Interviewer: The target is a putative lipoprotein from Microscilla.

Its sequence is: MNKTRFIQLIALVLLFTTACKKKDVLPQLTRGKVTVKVNGELKTFTLANSYLNEGVLSFGNDAKKELMGFSIPEVKEGVYDMSHEKIITAIYSKNEVDYGATNGILGIGKKGSFRLHITKIANNKISGTFEMTVLPNSGNGNNITITEGVFEDIPKI

The starting minibinder is: QPRRRRETTYEFDDEDEFRAAARDRILDMGADAERAARIANQPLGFPRPFKNRRGNTVSVFLLRFRDPDRPPRYLLVFVEEFA

This is the structural model for those sequences.
Amino acid sequence: MNKTRFIQLIALVLLFTTACKKKDVLPQLTRGKVTVKVNGELKTFTLANSYLNEGVLSFGNDAKKELMGFSIPEVKEGVYDMSHEKIITAIYSKNEVDYGATNGILGIGKKGSFRLHITKIANNKISGTFEMTVLPNSGNGNNITITEGVFEDIPKI
Amino acid sequence: QPRRRRETTYEFDDEDEFRAAARDRILDMGADAERAARIANQPLGFPRPFKNRRGNTVSVFLLRFRDPDRPPRYLLVFVEEFA
């Protein structure tokens, strides 16, 4: 290998290393975290799959095909539950099997429950606590009980 | 304060047909093309509202119904709220 080809190989390796390090310069997308119990099992969602966008607060783990969250009419500090005057929906999904609770549809998710407490909105980020009891959309299977939900510094995108 | 609501439901076996139907019906109800497309492509289960031609809020639910042993079904639900 001559000196020119060796230099070209080093530069190529540096480009790949630099590209990987560019993800590290966007810490806001990776700094959010969620802890929660799903049927008593502790789970953590700490990656860029957690976000707030246009009233959708979502916590995800793409590798496990697992997500949960809320659709809310307005993003304000405060409590969002079944008694809210506007439509709110709580969602859990695992392996493409969906569960819900909502005050918006009479026949789907109506017997479930949820409580979302947004405790802080600052620096384009949102923090709070949550819980939900969600029913399978199909009507077949057991409820999912989600407790001790805590989210910190979830980015608005 | 009790609200009068009207639910309208459509069922589909194909996700692309389901999302196209959502877009077309939102357009027919008076939303613009960009809003209709955005709502039709929203994540499953997270409803988003729009204002129809009458000024009423319509919430749009894109729901997947899946049992482990069956192919999924999709429900498109419109919930119109009246004053």

Designer: All structures and binding effects discussed here are computed, not measured.

Interviewer: What does the binder substitution F46V do?

Designer: It is predicted to impair binding severely. The binder's Phe46, in a loop, lies against the target's Val56, Leu67, Gly69, Phe70 and Ile91. With valine, the complex cannot be modelled reliably. A small side chain probably leaves this hydrophobic patch uncovered.

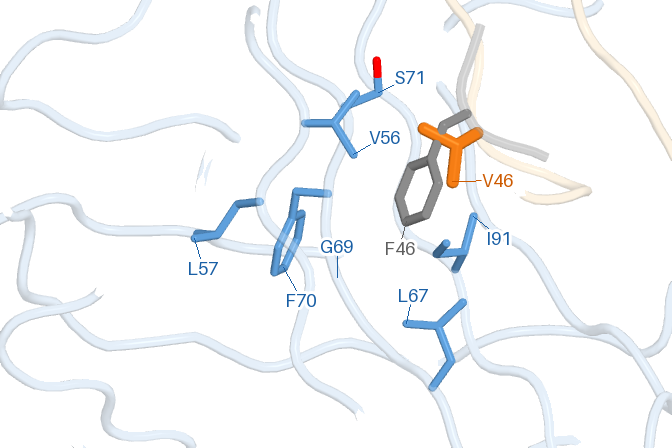
F46V, with the old side chain gray, the new one orange, and target residues including Val56, Phe70 and Ile91 blue. In every panel, a dashed line is a polar contact in that particular model; some don't hold up in repeat predictions, and the text doesn't count them.

Interviewer: And R5E, in the first strand?

Designer: The calculation disfavors it. Arg5 touches the target's Ile87 and hydrogen-bonds to its Asn103 backbone. Glutamate meets Ile87 and Ile105 but loses that bond, plausibly because it cannot donate one. The binder's Glu7 also loses its bond to the target's Leu106 backbone.

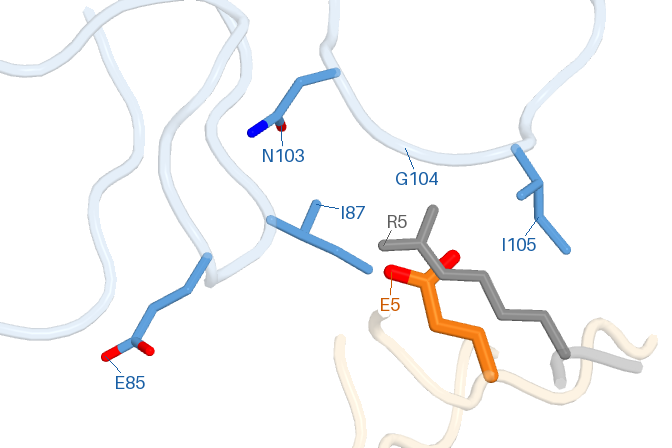
R5E near the target's Ile87, Asn103 and Ile105.

Interviewer: How about E7L/F46Y/V77L?

Designer: This variant is strongly disfavored, and its placement is uncertain. In the parent, Glu7 and Val77 touch the target's Ile105, and Glu7 bonds to the Leu106 backbone. Leucine cannot make a side-chain hydrogen bond, and tyrosine brings a hydroxyl to the hydrophobic patch, but the effects cannot be separated.

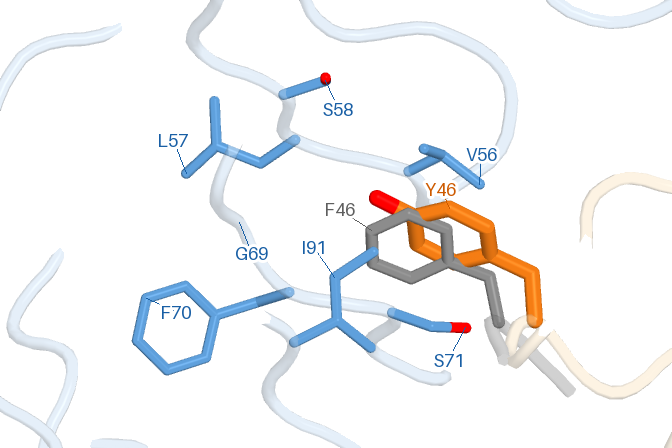
F46Y with the target's Val56, Phe70 and Ile91.

Interviewer: What happens with Q42F?

Designer: It is predicted to improve binding and becomes the parent. Gln42, in a loop, has no consistent partner, whereas phenylalanine rests against the target's Val56. That added hydrophobic contact seems to outweigh a lost hydrogen bond between the binder's Arg48 and the target's Asn53.

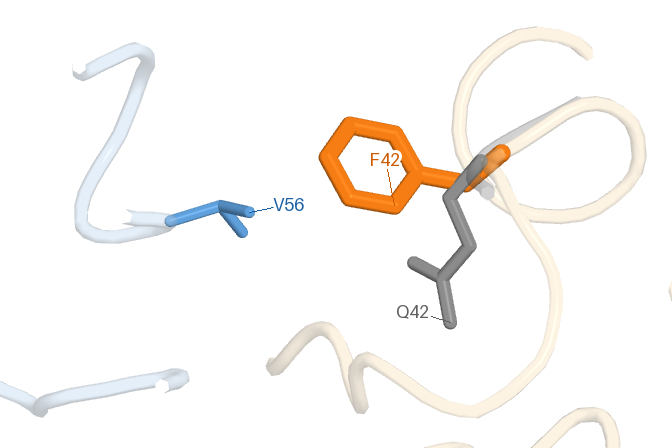
Q42F beside the target's Val56.

Interviewer: What about L44F/G45S/S59T?

Designer: Together they are predicted to impair binding. Position 44 trades a slight contact with the target's Ile91 for one with Asp98. Ser45 and Thr59 sit more firmly against the target's Ile91 and Ile87, respectively, while the binder's Phe46 loses the target's Ser71. These mixed changes offer no clear explanation.

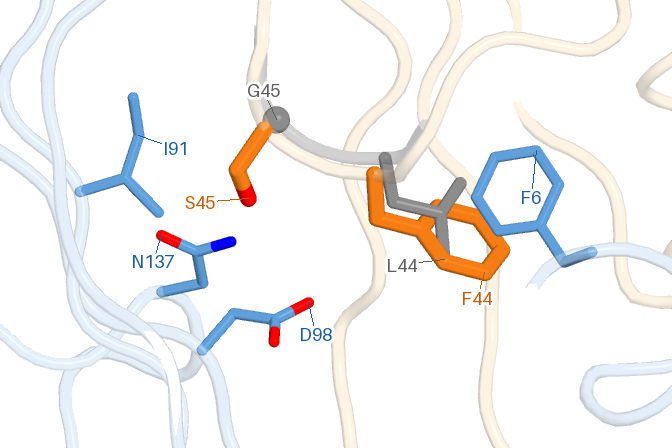
G45S and L44F near the target's Ile91 and Asp98.

Interviewer: And F42R/S59E/F61M?

Designer: The calculation disfavors them heavily. Arg42 exchanges contact with the target's Val56 for a hydrogen bond to Asn53, and Glu59 loses serine's light touch on Ile87. Met61 keeps the target's Ile105 but swaps Gly104 for Thr89. The binder's Arg5 also loses its contacts. Poorer hydrophobic coverage may contribute, though no substitution is isolated.

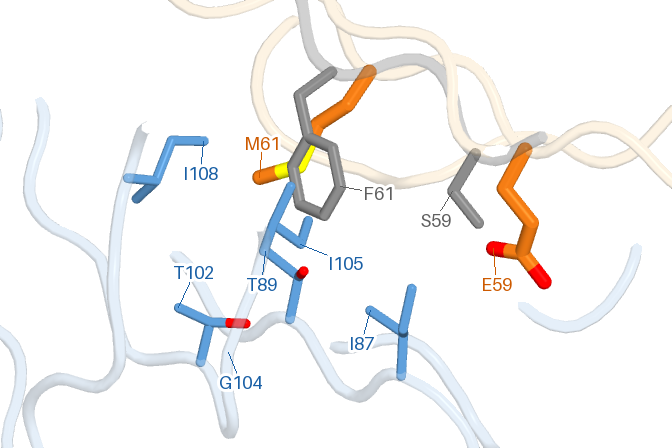
F61M and S59E near the target's Ile87, Thr89 and Ile105.

Interviewer: How does F42Y/R64L/D67G fare?

Designer: It is predicted to impair binding greatly, and no dependable complex emerges. The parent's Arg64 forms a salt bridge with the target's Asp98 and bonds to the Glu96 backbone, while its Asp67 hydrogen-bonds to the target's Ser138 and Asn140. Leucine and glycine lack those polar groups, a plausible cause, although Tyr42 may matter too.

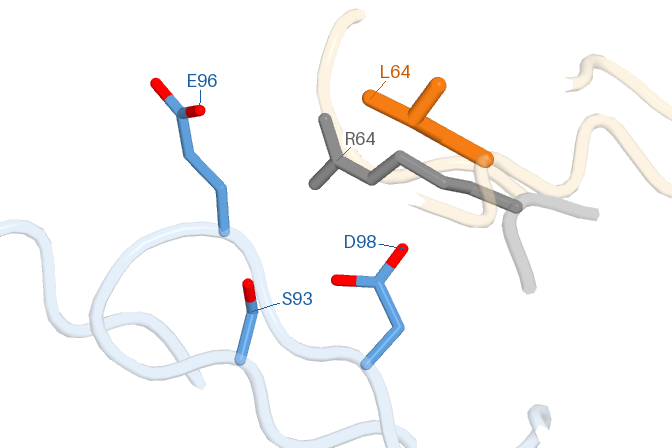
R64L with the target's Ser93, Glu96 and Asp98.

Interviewer: What does S59A do?

Designer: It is strongly disfavored. Both side chains at this third-strand position only graze the target's Ile87. Elsewhere, the binder's Glu7 and Phe61 lose contact with the target's Ile105 and Gly104, respectively. The local contacts do not explain so large an effect.

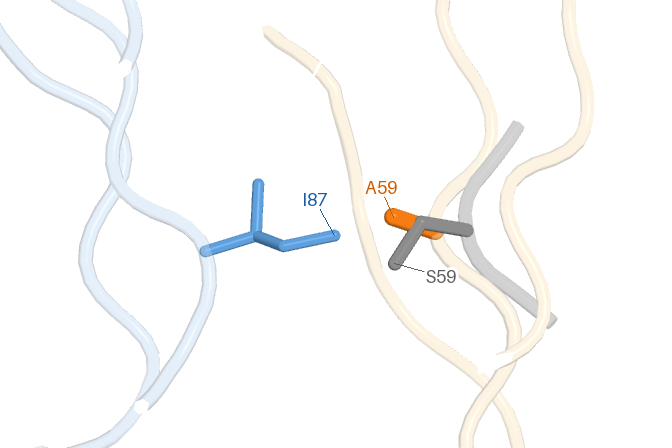
S59A beside the target's Ile87.

Interviewer: And P47S/N52T/F65L?

Designer: The calculation favors this variant, making it the parent, with Q42F retained. Ser47 keeps proline's backbone hydrogen bond to the target's Ser71 and adds one to Thr89. Leu65 touches the target's Asn137 and Ser138 as phenylalanine does, and position 52 stays without a steady partner. The new bond may help, but the credit belongs to the set.

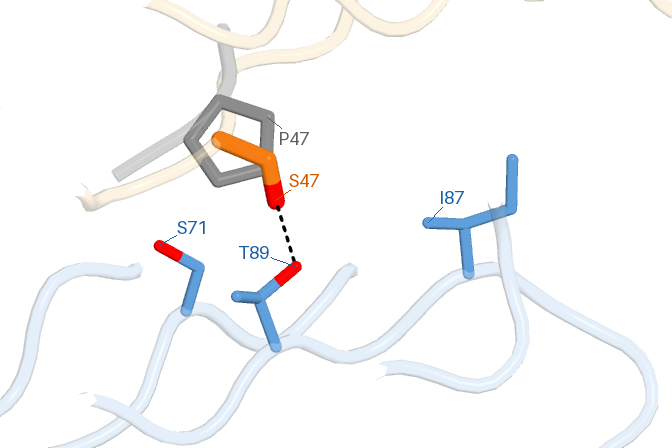
P47S with the target's Ser71, Ile87 and Thr89.

Interviewer: What about E7R/R48V/F61G?

Designer: Binding is predicted to be impaired. Arg7 shifts its hydrogen bond from the target's Leu106 backbone to that of Ile105. Val48 touches the target's Glu54 but lacks arginine's bond to its backbone and contact with Val56. Glycine removes the Phe61 ring from the target's Ile87, Thr89, Thr102, Gly104 and Ile105, probably a cost, though not an isolated one.

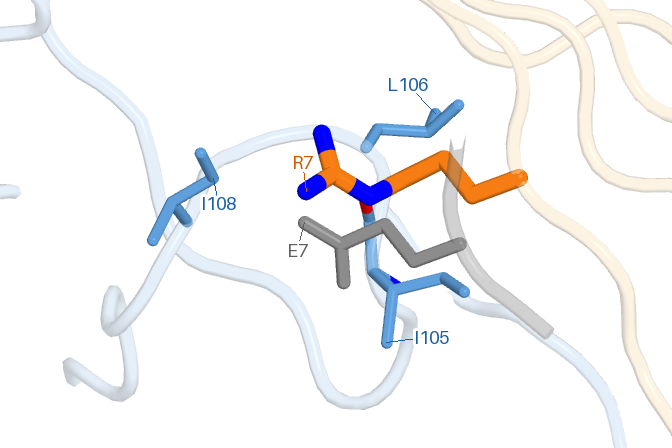
E7R near the target's Ile105, Leu106 and Ile108.

Interviewer: How about L44A/F46L/L65A?

Designer: They are heavily disfavored. Position 44 keeps its faint contacts. Leu46 holds the target's Val56, Phe70 and Ile91 but misses Ser58, Leu67 and Gly69, and Ala65 no longer reaches the target's Ser138. The binder's Ser47 and Arg64 also lose hydrogen bonds. Collectively, the smaller side chains appear to cover too little.

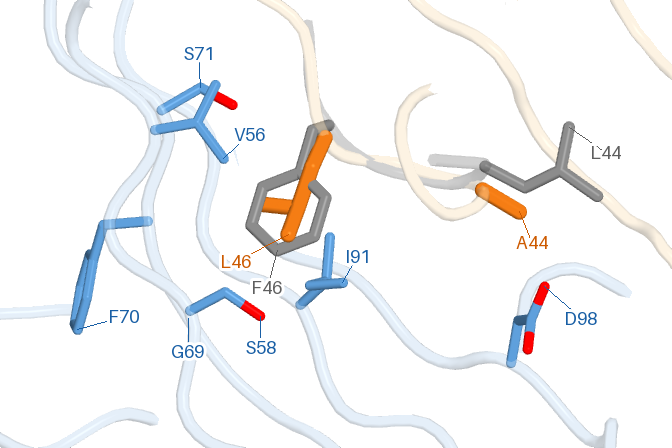
F46L and L44A near the target's Val56, Phe70 and Ile91.

Interviewer: And F46N?

Designer: This is predicted to impair binding sharply. Asparagine only brushes the target's Val56 and Ser71, giving up phenylalanine's broad contact. Like valine, it suggests that the patch needs a large nonpolar side chain.

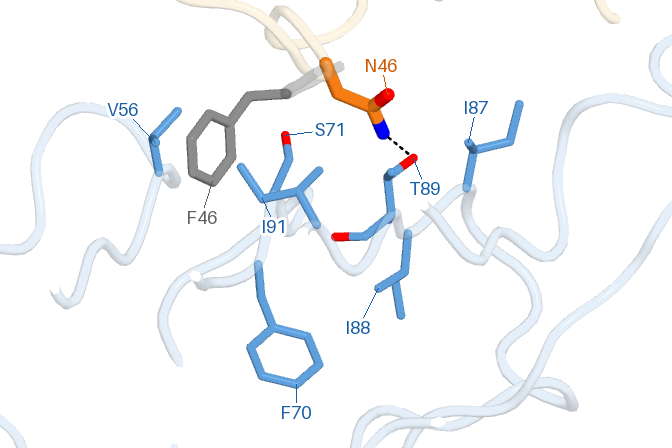
F46N with the target's Val56, Ser71 and Ile91.

Interviewer: What happens with V79K, in the fourth strand?

Designer: The calculation strongly disfavors it. Val79 lies against the target's Ile87, whereas lysine meets Leu106 instead. The binder's Arg5 also loses Ile87, and its Glu7 and Ser47 lose hydrogen bonds. A long, charged side chain probably fits this nonpolar spot poorly.

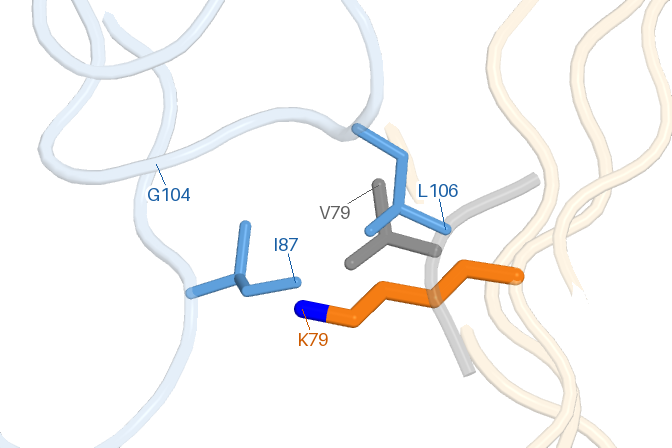
V79K near the target's Ile87, Gly104 and Leu106.

Interviewer: And R64W?

Designer: It is predicted to impair binding severely, leaving no trustworthy model of the complex. Tryptophan cannot replace arginine's salt bridge to the target's Asp98. Together with the Leu64 variant, this suggests that the acidic Glu96 and Asp98 region prefers a positive partner.

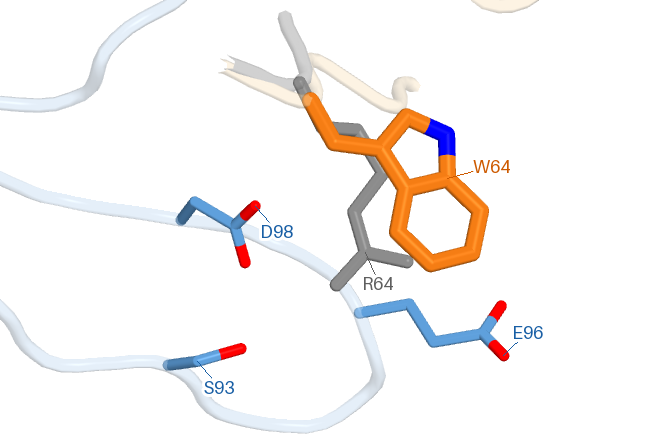
R64W, laid onto the parent's pose, with the target's Ser93, Glu96 and Asp98.

Interviewer: How does R38K/F46R/P68A fare?

Designer: It is disfavored by a wide margin. Lys38, in a helix, preserves the salt bridge to the target's Glu54, but Ala68 loses proline's contact with Val97. Arg46 scarcely meets the target's Val56 and Ser71, and the binder's Ser47 loses its hydrogen bonds. Given the single substitutions at position 46, losing the ring is the likeliest cause.

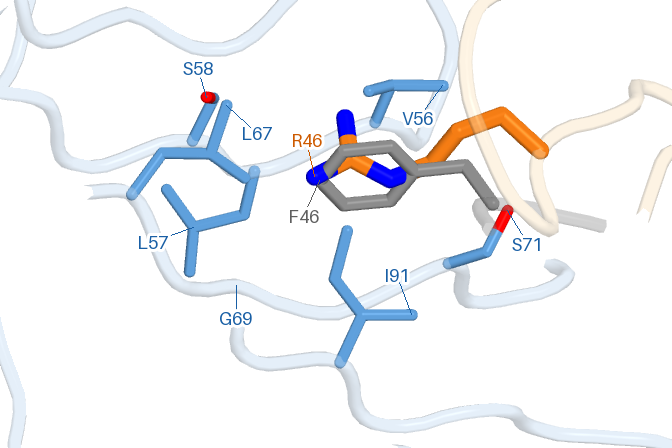
F46R with the target's Val56, Ser71 and Ile91.

Interviewer: What about E81W?

Designer: The calculation disfavors it. Tryptophan presses against the target's Ile87, which glutamate hardly reaches, but the binder's Arg5 loses its own contact there. The bulky ring may displace a neighbor rather than add coverage.

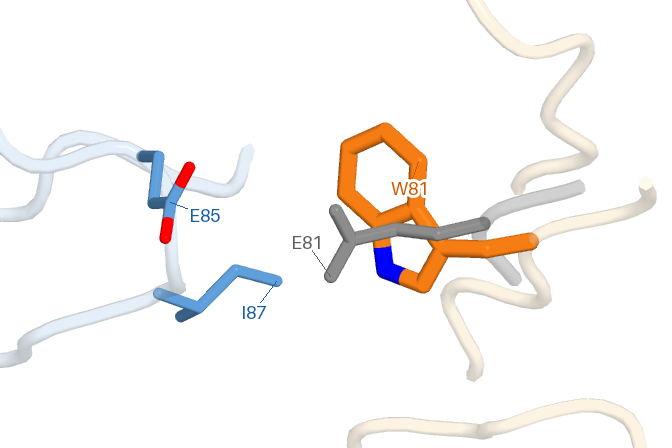
E81W beside the target's Glu85 and Ile87.

Interviewer: Which design comes out best?

Designer: The one carrying Q42F/P47S/N52T/F65L. It is predicted to bind far better than the start, with a confidently modelled interface.

Its sequence is: QPRRRRETTYEFDDEDEFRAAARDRILDMGADAERAARIANFPLGFSRPFKTRRGNTVSVFLLRLRDPDRPPRYLLVFVEEFA

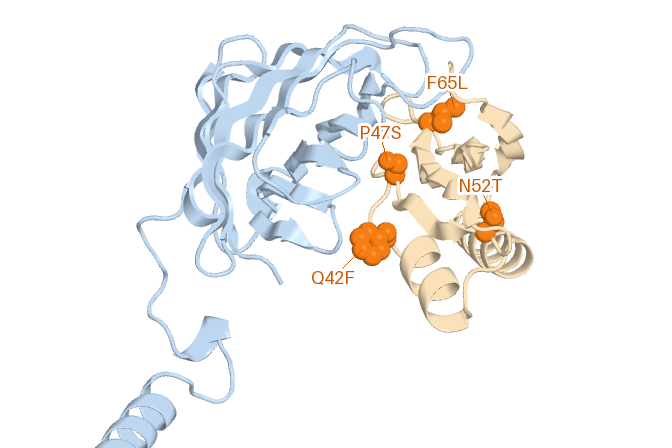
The final complex, with the target pale blue, the binder pale orange and the substituted side chains as orange spheres.

Interviewer: What does this target want from a binder?

Designer: The predictions favor phenylalanine at binder position 46, over the target's Val56, Leu67, Phe70 and Ile91, with Phe42 adding contact at Val56. They also favor Arg64 facing the target's Glu96 and Asp98. Around the target's Ile87, they prefer nonpolar Val79, Ser59, and Arg5, which bonds to the Asn103 backbone.

Other features are supported only by combined substitutions: Phe61 across the target's Ile87 and Ile105, Ser47 bonding to Ser71 and Thr89, Glu7 to the Leu106 backbone, and Asp67 to Ser138 and Asn140.

The predictions argue against small or polar side chains at binder position 46, hydrophobic ones at 64, glutamate at 5, alanine at 59, lysine at 79 and tryptophan at 81.